Walking through a minibinder interface with a DUF4258 protein

The target was a DUF4258 domain-containing protein from Clostridiaceae: MNADINIRVTDHAIARYKERIDDSLSDEEIKKELLGIYKSGKKTKLRECVFEKNATEYIFENKNAAILVIIKYAIKGKKRKYYGGVIVTCLGDSTTRKWYKEQANKTYARAGYIL

The starting design was a minibinder of 75 residues: MNMSKAEFLKKAEEFEQALAEAVRANDSKKAMRLIKNWKKFVKKVKITPSLRPIYKYAKNAIDVALEIIRIKAEQ

Folding the sequences together gives this model.
Amino acid sequence: MNADINIRVTDHAIARYKERIDDSLSDEEIKKELLGIYKSGKKTKLRECVFEKNATEYIFENKNAAILVIIKYAIKGKKRKYYGGVIVTCLGDSTTRKWYKEQANKTYARAGYIL
Amino acid sequence: MNMSKAEFLKKAEEFEQALAEAVRANDSKKAMRLIKNWKKFVKKVKITPSLRPIYKYAKNAIDVALEIIRIKAEQ
């Protein structure tokens, strides 16, 4: 079970689901599916987001699809407090998903973001 | 134009870093200009199978940047 925080589903993610996964579902059915992938899917940490301070990029996936999620946090003392996130897009093809996971496994010595 | 995997990756990394700087600075006009210029550049490149993952990565990076710009505009 993944963190119970406020997760926004973007119109872009719904559009990409239709384009890349299954175009027979309604927007509401897709929104529920995307939220379900976040809740119960396998989580892979990718990197600190390069576009937003104090945000981490993740892939969440189940047997049908994978989603790219940015989860925001605040630093409180020595701990990160995760408080919200956004499902940015849906990753349909296995090649793209594999490439993202490979980037997450690479070691980069630079900056707060890693390619 | 034919481009090596290494050269295309370097171009994509440079693009993403510049785009990230613009988005973090809330400079949406510069971010949109960078995206437009990247799309023009990519049209000149023959996207071979070896380049396709990098091309898709950059395309998804644009998607992330645009969603963050939209979210910031709503705040």

The site combined a hydrophobic loop stretch, target V50 and F51, with nonpolar strand residues such as I70, V86 and V88. The target also offered R8, H12, R16 and R20, and an aromatic pair, W99 and Y100. The binder met this surface with its first and third helices. All structures and binding outcomes here were computed, with no laboratory measurements behind them. Each candidate was made from, and compared with, the best design so far, called the baseline. Mutations always refer to the binder.

The first candidate combined A20->L and K72->R. Binder A20 had rested against target V50 and F51, while binder K72 formed a salt bridge with target E52. Per the model, the pair probably impaired recognition of the target. No reliable bound arrangement emerged, and the starting design stayed. Leucine may have crowded the loop, but the two effects could not be separated.

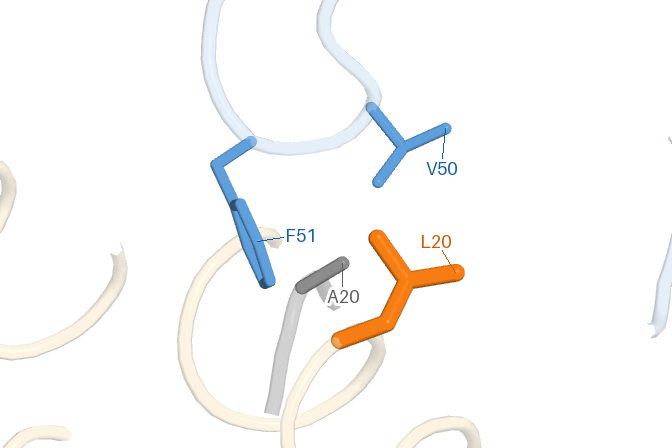
A20->L beside target V50 and F51, with the old side chain gray, the new one orange and target residues blue. Dashes in these pictures mark polar contacts in a single prediction; only those that persist from model to model count as bonds in the text.

Next came N60->E, at a third-helix asparagine that lay against target Y100. With this variant, binding was expected to increase relative to the baseline. The glutamate formed a salt bridge with target R20 and touched target L91, T96 and Y100. Pairing a negative charge with that arginine likely explained the gain, and E60 was carried forward.

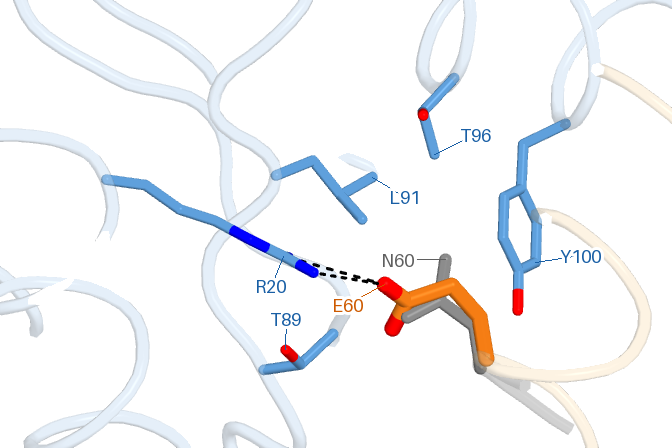
N60->E with target R20, L91, T96 and Y100.

E67->Y replaced a third-helix glutamate that contacted target T10, H12 and V88. The predicted binding verdict was strongly unfavorable. The binder could not be placed with confidence, and the mutation was dropped. A bulky ring may have fitted poorly where a flexible acid had lain.

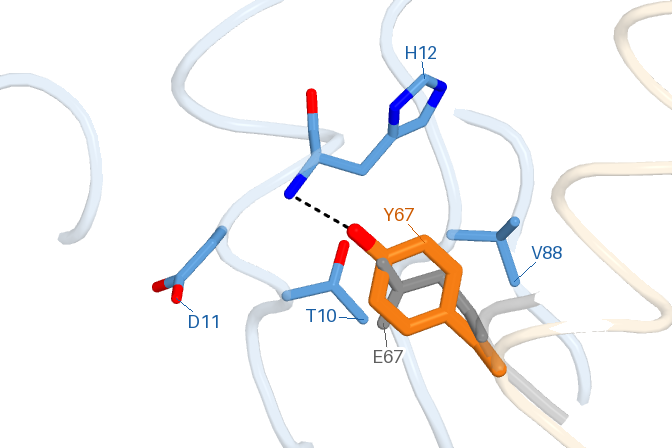
E67->Y with target T10, H12 and V88.

Another candidate paired E67->K with K72->R, changing that same glutamate and a lysine that now only grazed target F51 and E52. If both were introduced, the model indicated, binding would weaken greatly. No dependable complex resulted, and neither was kept. Reversing a charge near the target's basic residues was a plausible cause, though not an isolated one.

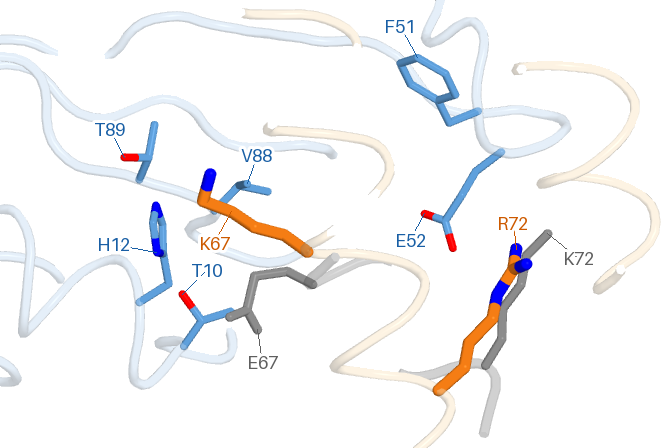
E67->K and K72->R with target H12, F51, E52 and V88.

A20->E and D63->T were tried together. Binder A20 touched target V50 and F51, while binder D63 hydrogen-bonded to target H12 and formed a salt bridge with target R16. With these mutations, the binder was predicted to bind far less avidly. Its placement was uncertain, and the baseline stood. Either putting a charge against a hydrophobic loop or removing the arginine's partner could have been responsible.

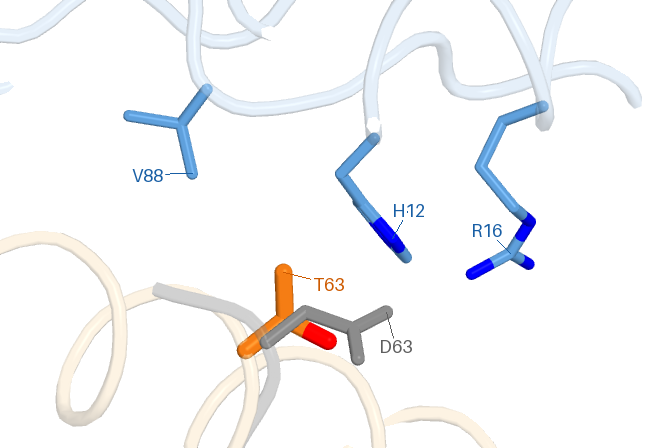
D63->T with target H12, R16 and V88.

R24->Y changed a first-helix arginine that hydrogen-bonded to the backbone of target V50 and leaned on target F51. This put predicted binding up against the baseline. The tyrosine lay along target F51, E52 and K53, while binder A65 lost its packing against F51. Broader coverage of the loop by a flat ring probably outweighed the lost hydrogen bond, and Y24 joined the baseline.

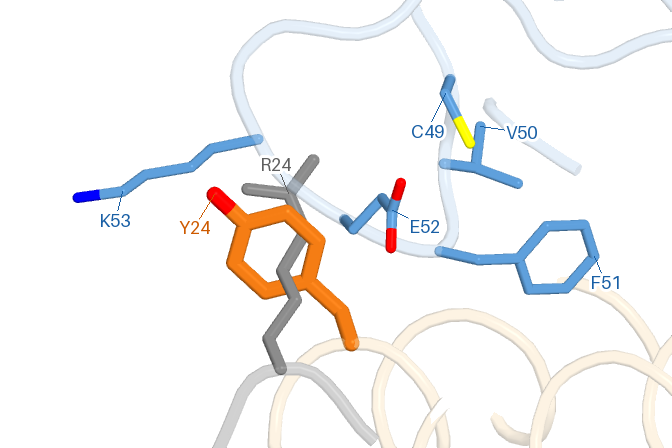
R24->Y with target V50, F51, E52 and K53.

V64->S altered a third-helix valine nestled against target F51 and L68. According to the model, it probably impaired recognition severely. No trustworthy pose was found, and valine stayed. Serine is smaller and polar, so it likely left this hydrophobic patch poorly filled.

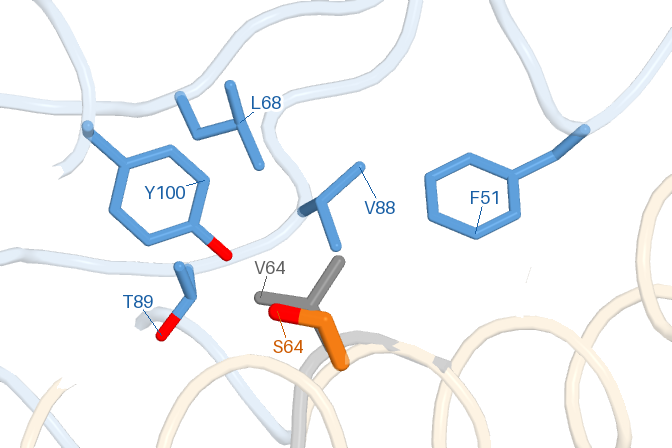
V64->S, laid onto the earlier design's pose, with target F51, L68 and V88.

A20->R came with A65->F. Binder A20 sat against target V50, and binder A65 just brushed target F51. Once both were in place, binding was expected to decrease sharply relative to the baseline. The complex was poorly defined, and both alanines were retained. Either large side chain might have held the helices away from the loop.

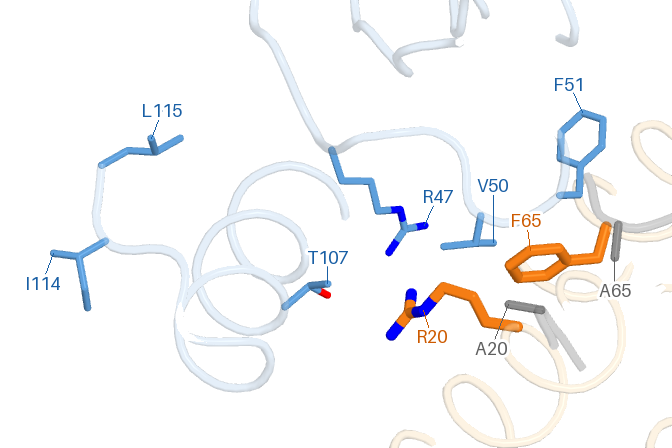
A20->R and A65->F with target R47, V50 and F51.

Y24->R and I68->V followed. Binder Y24 covered target F51, E52 and K53, and binder I68 touched target F51, I70 and V88. The computed verdict was heavily unfavorable, and the pair was discarded. The arginine hydrogen-bonded to the backbone of target C49 and touched V50 and F51, while the valine reached only F51. Binder L19 gained contact with target F51, and binder Y57 with target R47 and A104. These gains apparently could not offset losing both the ring and the isoleucine's reach to the strands.

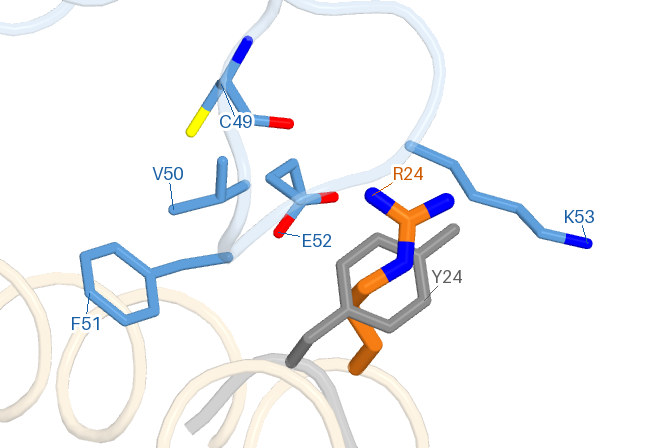
Y24->R with target residues C49 through K53.

L9->Q and E13->Q both lay in the first helix. Binder L9 skimmed target W99 and K106, and binder E13 formed a salt bridge with that lysine. With the two glutamines introduced, binding was predicted to improve, and both were carried forward. Q9 lightly touched target Q103 and K106, Q13 hydrogen-bonded to target R110, and binder K72 lost contact with target E52. These contacts did not clearly explain the gain.

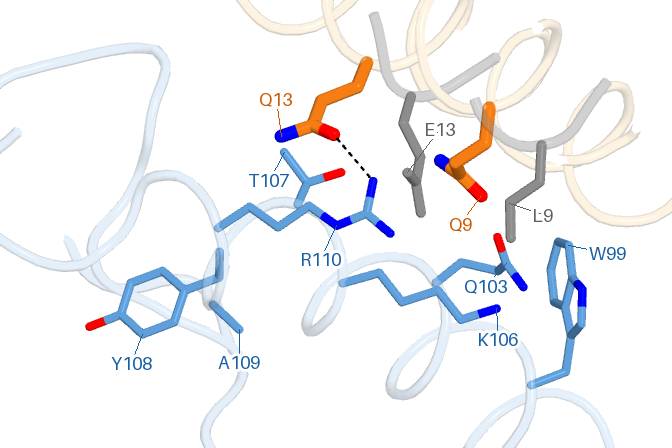
E13->Q and L9->Q with target W99, Q103, K106 and R110.

V64->L was paired with Q75->R. Binder V64 fitted against target F51, L68 and V88, while the binder's terminal Q75 scarcely reached target K72. So changed, the binder was expected to bind much less avidly. No convincing docked structure appeared, and neither mutation was kept. Taken with the serine result, this suggested a space sized for valine, although the arginine could have contributed.

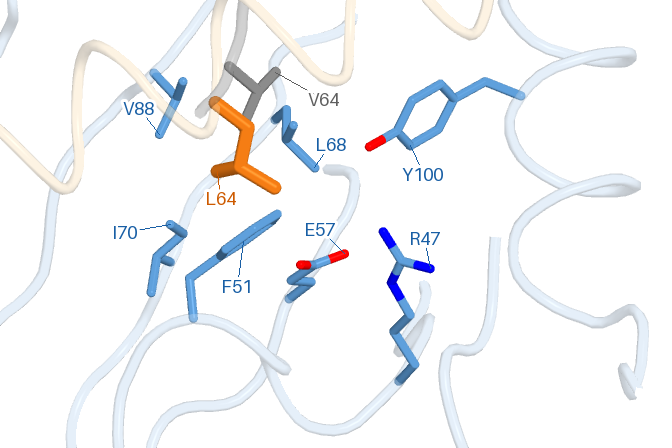
V64->L with target F51, L68, I70 and V88.

A20->Y, on its own, replaced the alanine beside target V50. Modelled binding went far down against the baseline. The binder found no well-defined position, so alanine remained. This single mutation gave the clearest sign that position 20 probably had little room to spare.

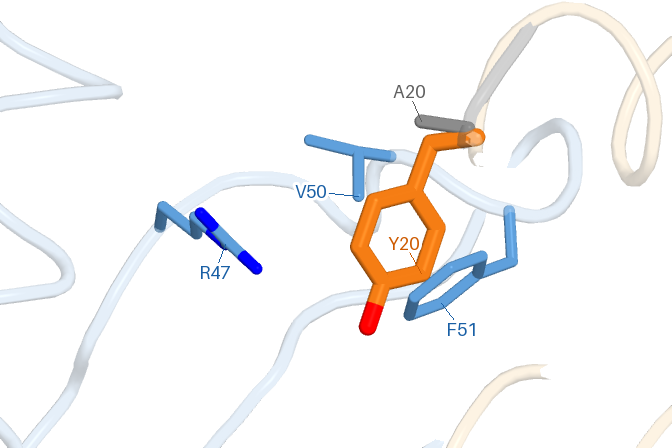
A20->Y, laid onto the earlier design's pose, with target R47, V50 and F51.

E60->D shortened the acid that paired with target R20 and touched target L91 and Y100. Per the model, it probably damaged recognition badly. The bound geometry was unresolved, and glutamate was kept. Because aspartate carries the same charge with one less methylene, reach and packing seemed to matter as well as charge.

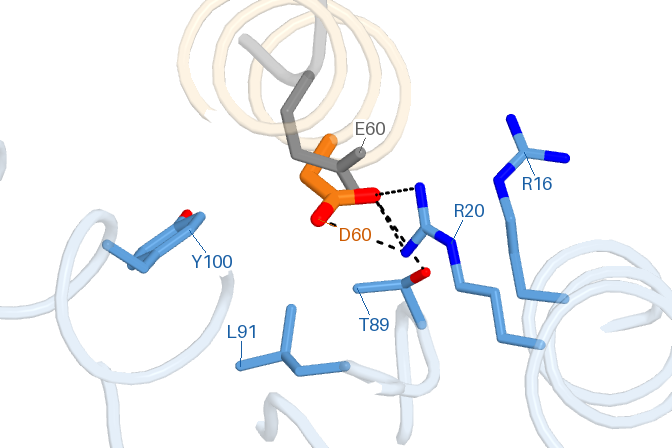
E60->D with target R20, L91 and Y100.

I71->E changed an isoleucine late in the third helix that rested on target V86. For this variant, binding was expected to fall steeply relative to the baseline. It gave no reliable complex and was set aside. A carboxylate is costly to pull out of water and probably could not replace the hydrophobic contact.

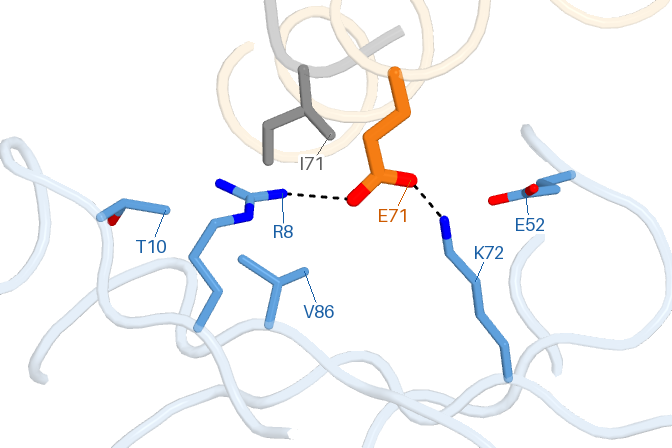
I71->E with target R8, T10 and V86.

E67->N arrived with K72->F. Binder E67 lay against target H12 and V88, and binder K72 hydrogen-bonded to the backbone of target F51. The predicted verdict was deeply unfavorable. No pose could be trusted, and the baseline held. Asparagine gave up length and charge, and a phenylalanine side chain cannot donate that hydrogen bond, so either might have hurt.

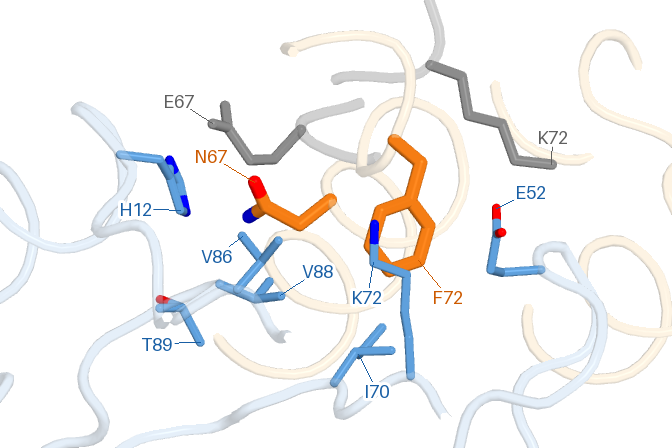
E67->N and K72->F with target H12, E52, I70 and V88.

Y24->F and E74->A changed the ring lying on target F51, E52 and K53 and the glutamate salt-bridged to target R8. If both were made, the model indicated, binding would weaken, so neither was adopted. Phenylalanine kept the same loop partners, whereas alanine made no lasting target contact. The lost salt bridge seemed the likelier cause, though a role for the tyrosine hydroxyl was not excluded.

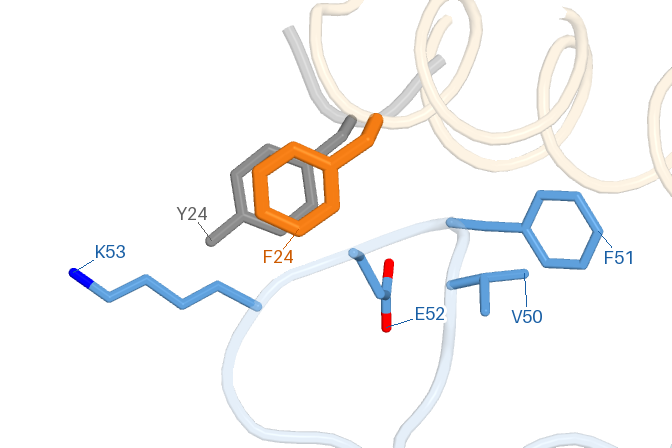
Y24->F with target F51, E52 and K53.

D63->K replaced the aspartate that engaged target H12 and R16. With lysine there, the binder was predicted to hold the target far less avidly. Its position could not be established, and aspartate stayed. Turning a salt bridge into repulsion from the arginine was the likely reason.

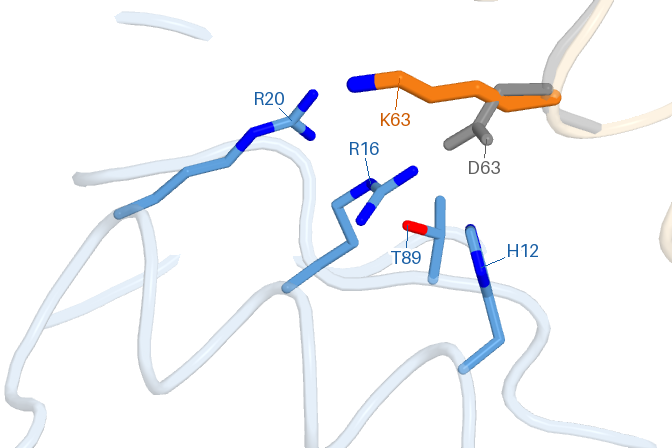
D63->K, laid onto the earlier design's pose, with target H12, R16 and R20.

E21->R was combined with K72->R. Binder E21, in the first helix, had no consistent target partner, and binder K72 bonded to the backbone of target F51. The pair moved predicted binding up and entered the baseline. R21 grazed target Y113 and L115, and R72 preserved the backbone bond. Binder E16 and Q17 gained hydrogen bonds to target T107, and binder D63 settled against target H12. Binder E60, V64 and I68 lost contact with target L91, L68 and V88, respectively. Closer engagement of the first helix may have helped, but neither mutation could be credited alone.

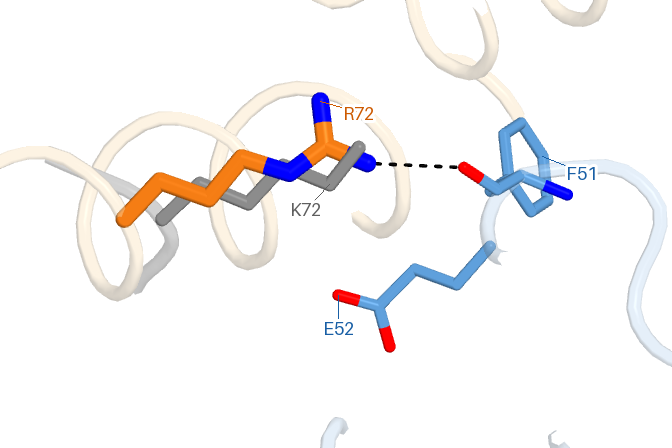
K72->R with target F51 and E52.

Q9->N shortened a glutamine that only brushed target Q103 and K106. According to the model, it probably impaired recognition greatly, and glutamine was retained. The asparagine had no persistent target contact, while binder A65 regained packing against target F51. Such small contact changes did not explain so large a drop.

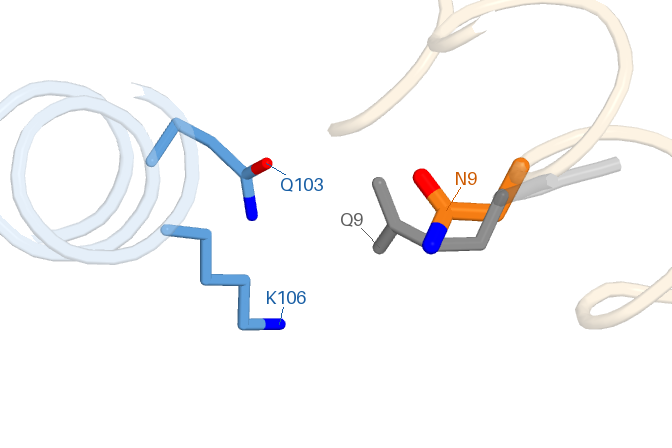
Q9->N with target Q103 and K106.

The best design overall carried L9->Q, E13->Q, E21->R, R24->Y, N60->E and K72->R. It was predicted to bind far better than the start, with a confidently modelled interface.

Its sequence was: MNMSKAEFQKKAQEFEQALARAVYANDSKKAMRLIKNWKKFVKKVKITPSLRPIYKYAKEAIDVALEIIRIRAEQ

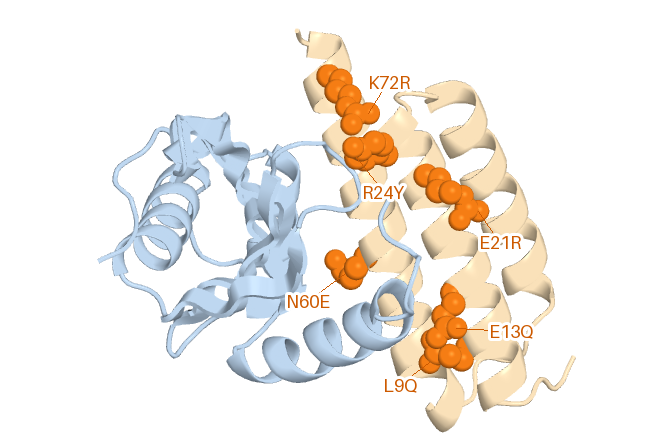
The whole final complex, with the target pale blue, the binder pale orange and side chains that differ from the start as orange spheres.

Taken together, the predictions favored a closely fitted hydrophobic surface around target F51 and the neighboring strands. On the binder, that meant a small alanine at 20, valine at 64, isoleucine at 71 and probably at 68, and tyrosine at 24 lying along the target loop. They also favored acids along the third helix: binder E60 for target R20, D63 for target H12 and R16, E67 beside target H12, and probably E74 for target R8. In the final model, binder Y57 added packing against target W99 and Y100, binder R72 bonded to the backbone of target F51, and binder Q13, E16 and Q17 supplied hydrogen bonds around target K106 and T107, though none of these was tested alone.

The predictions argued against bulk at binder position 20, polar or charged replacements at 64 and 71, positive charge at 63, and every tested substitute for E67. Even conservative shortening, as in E60->D and Q9->N, carried a large predicted cost, so side-chain length deserved as much attention as chemical class.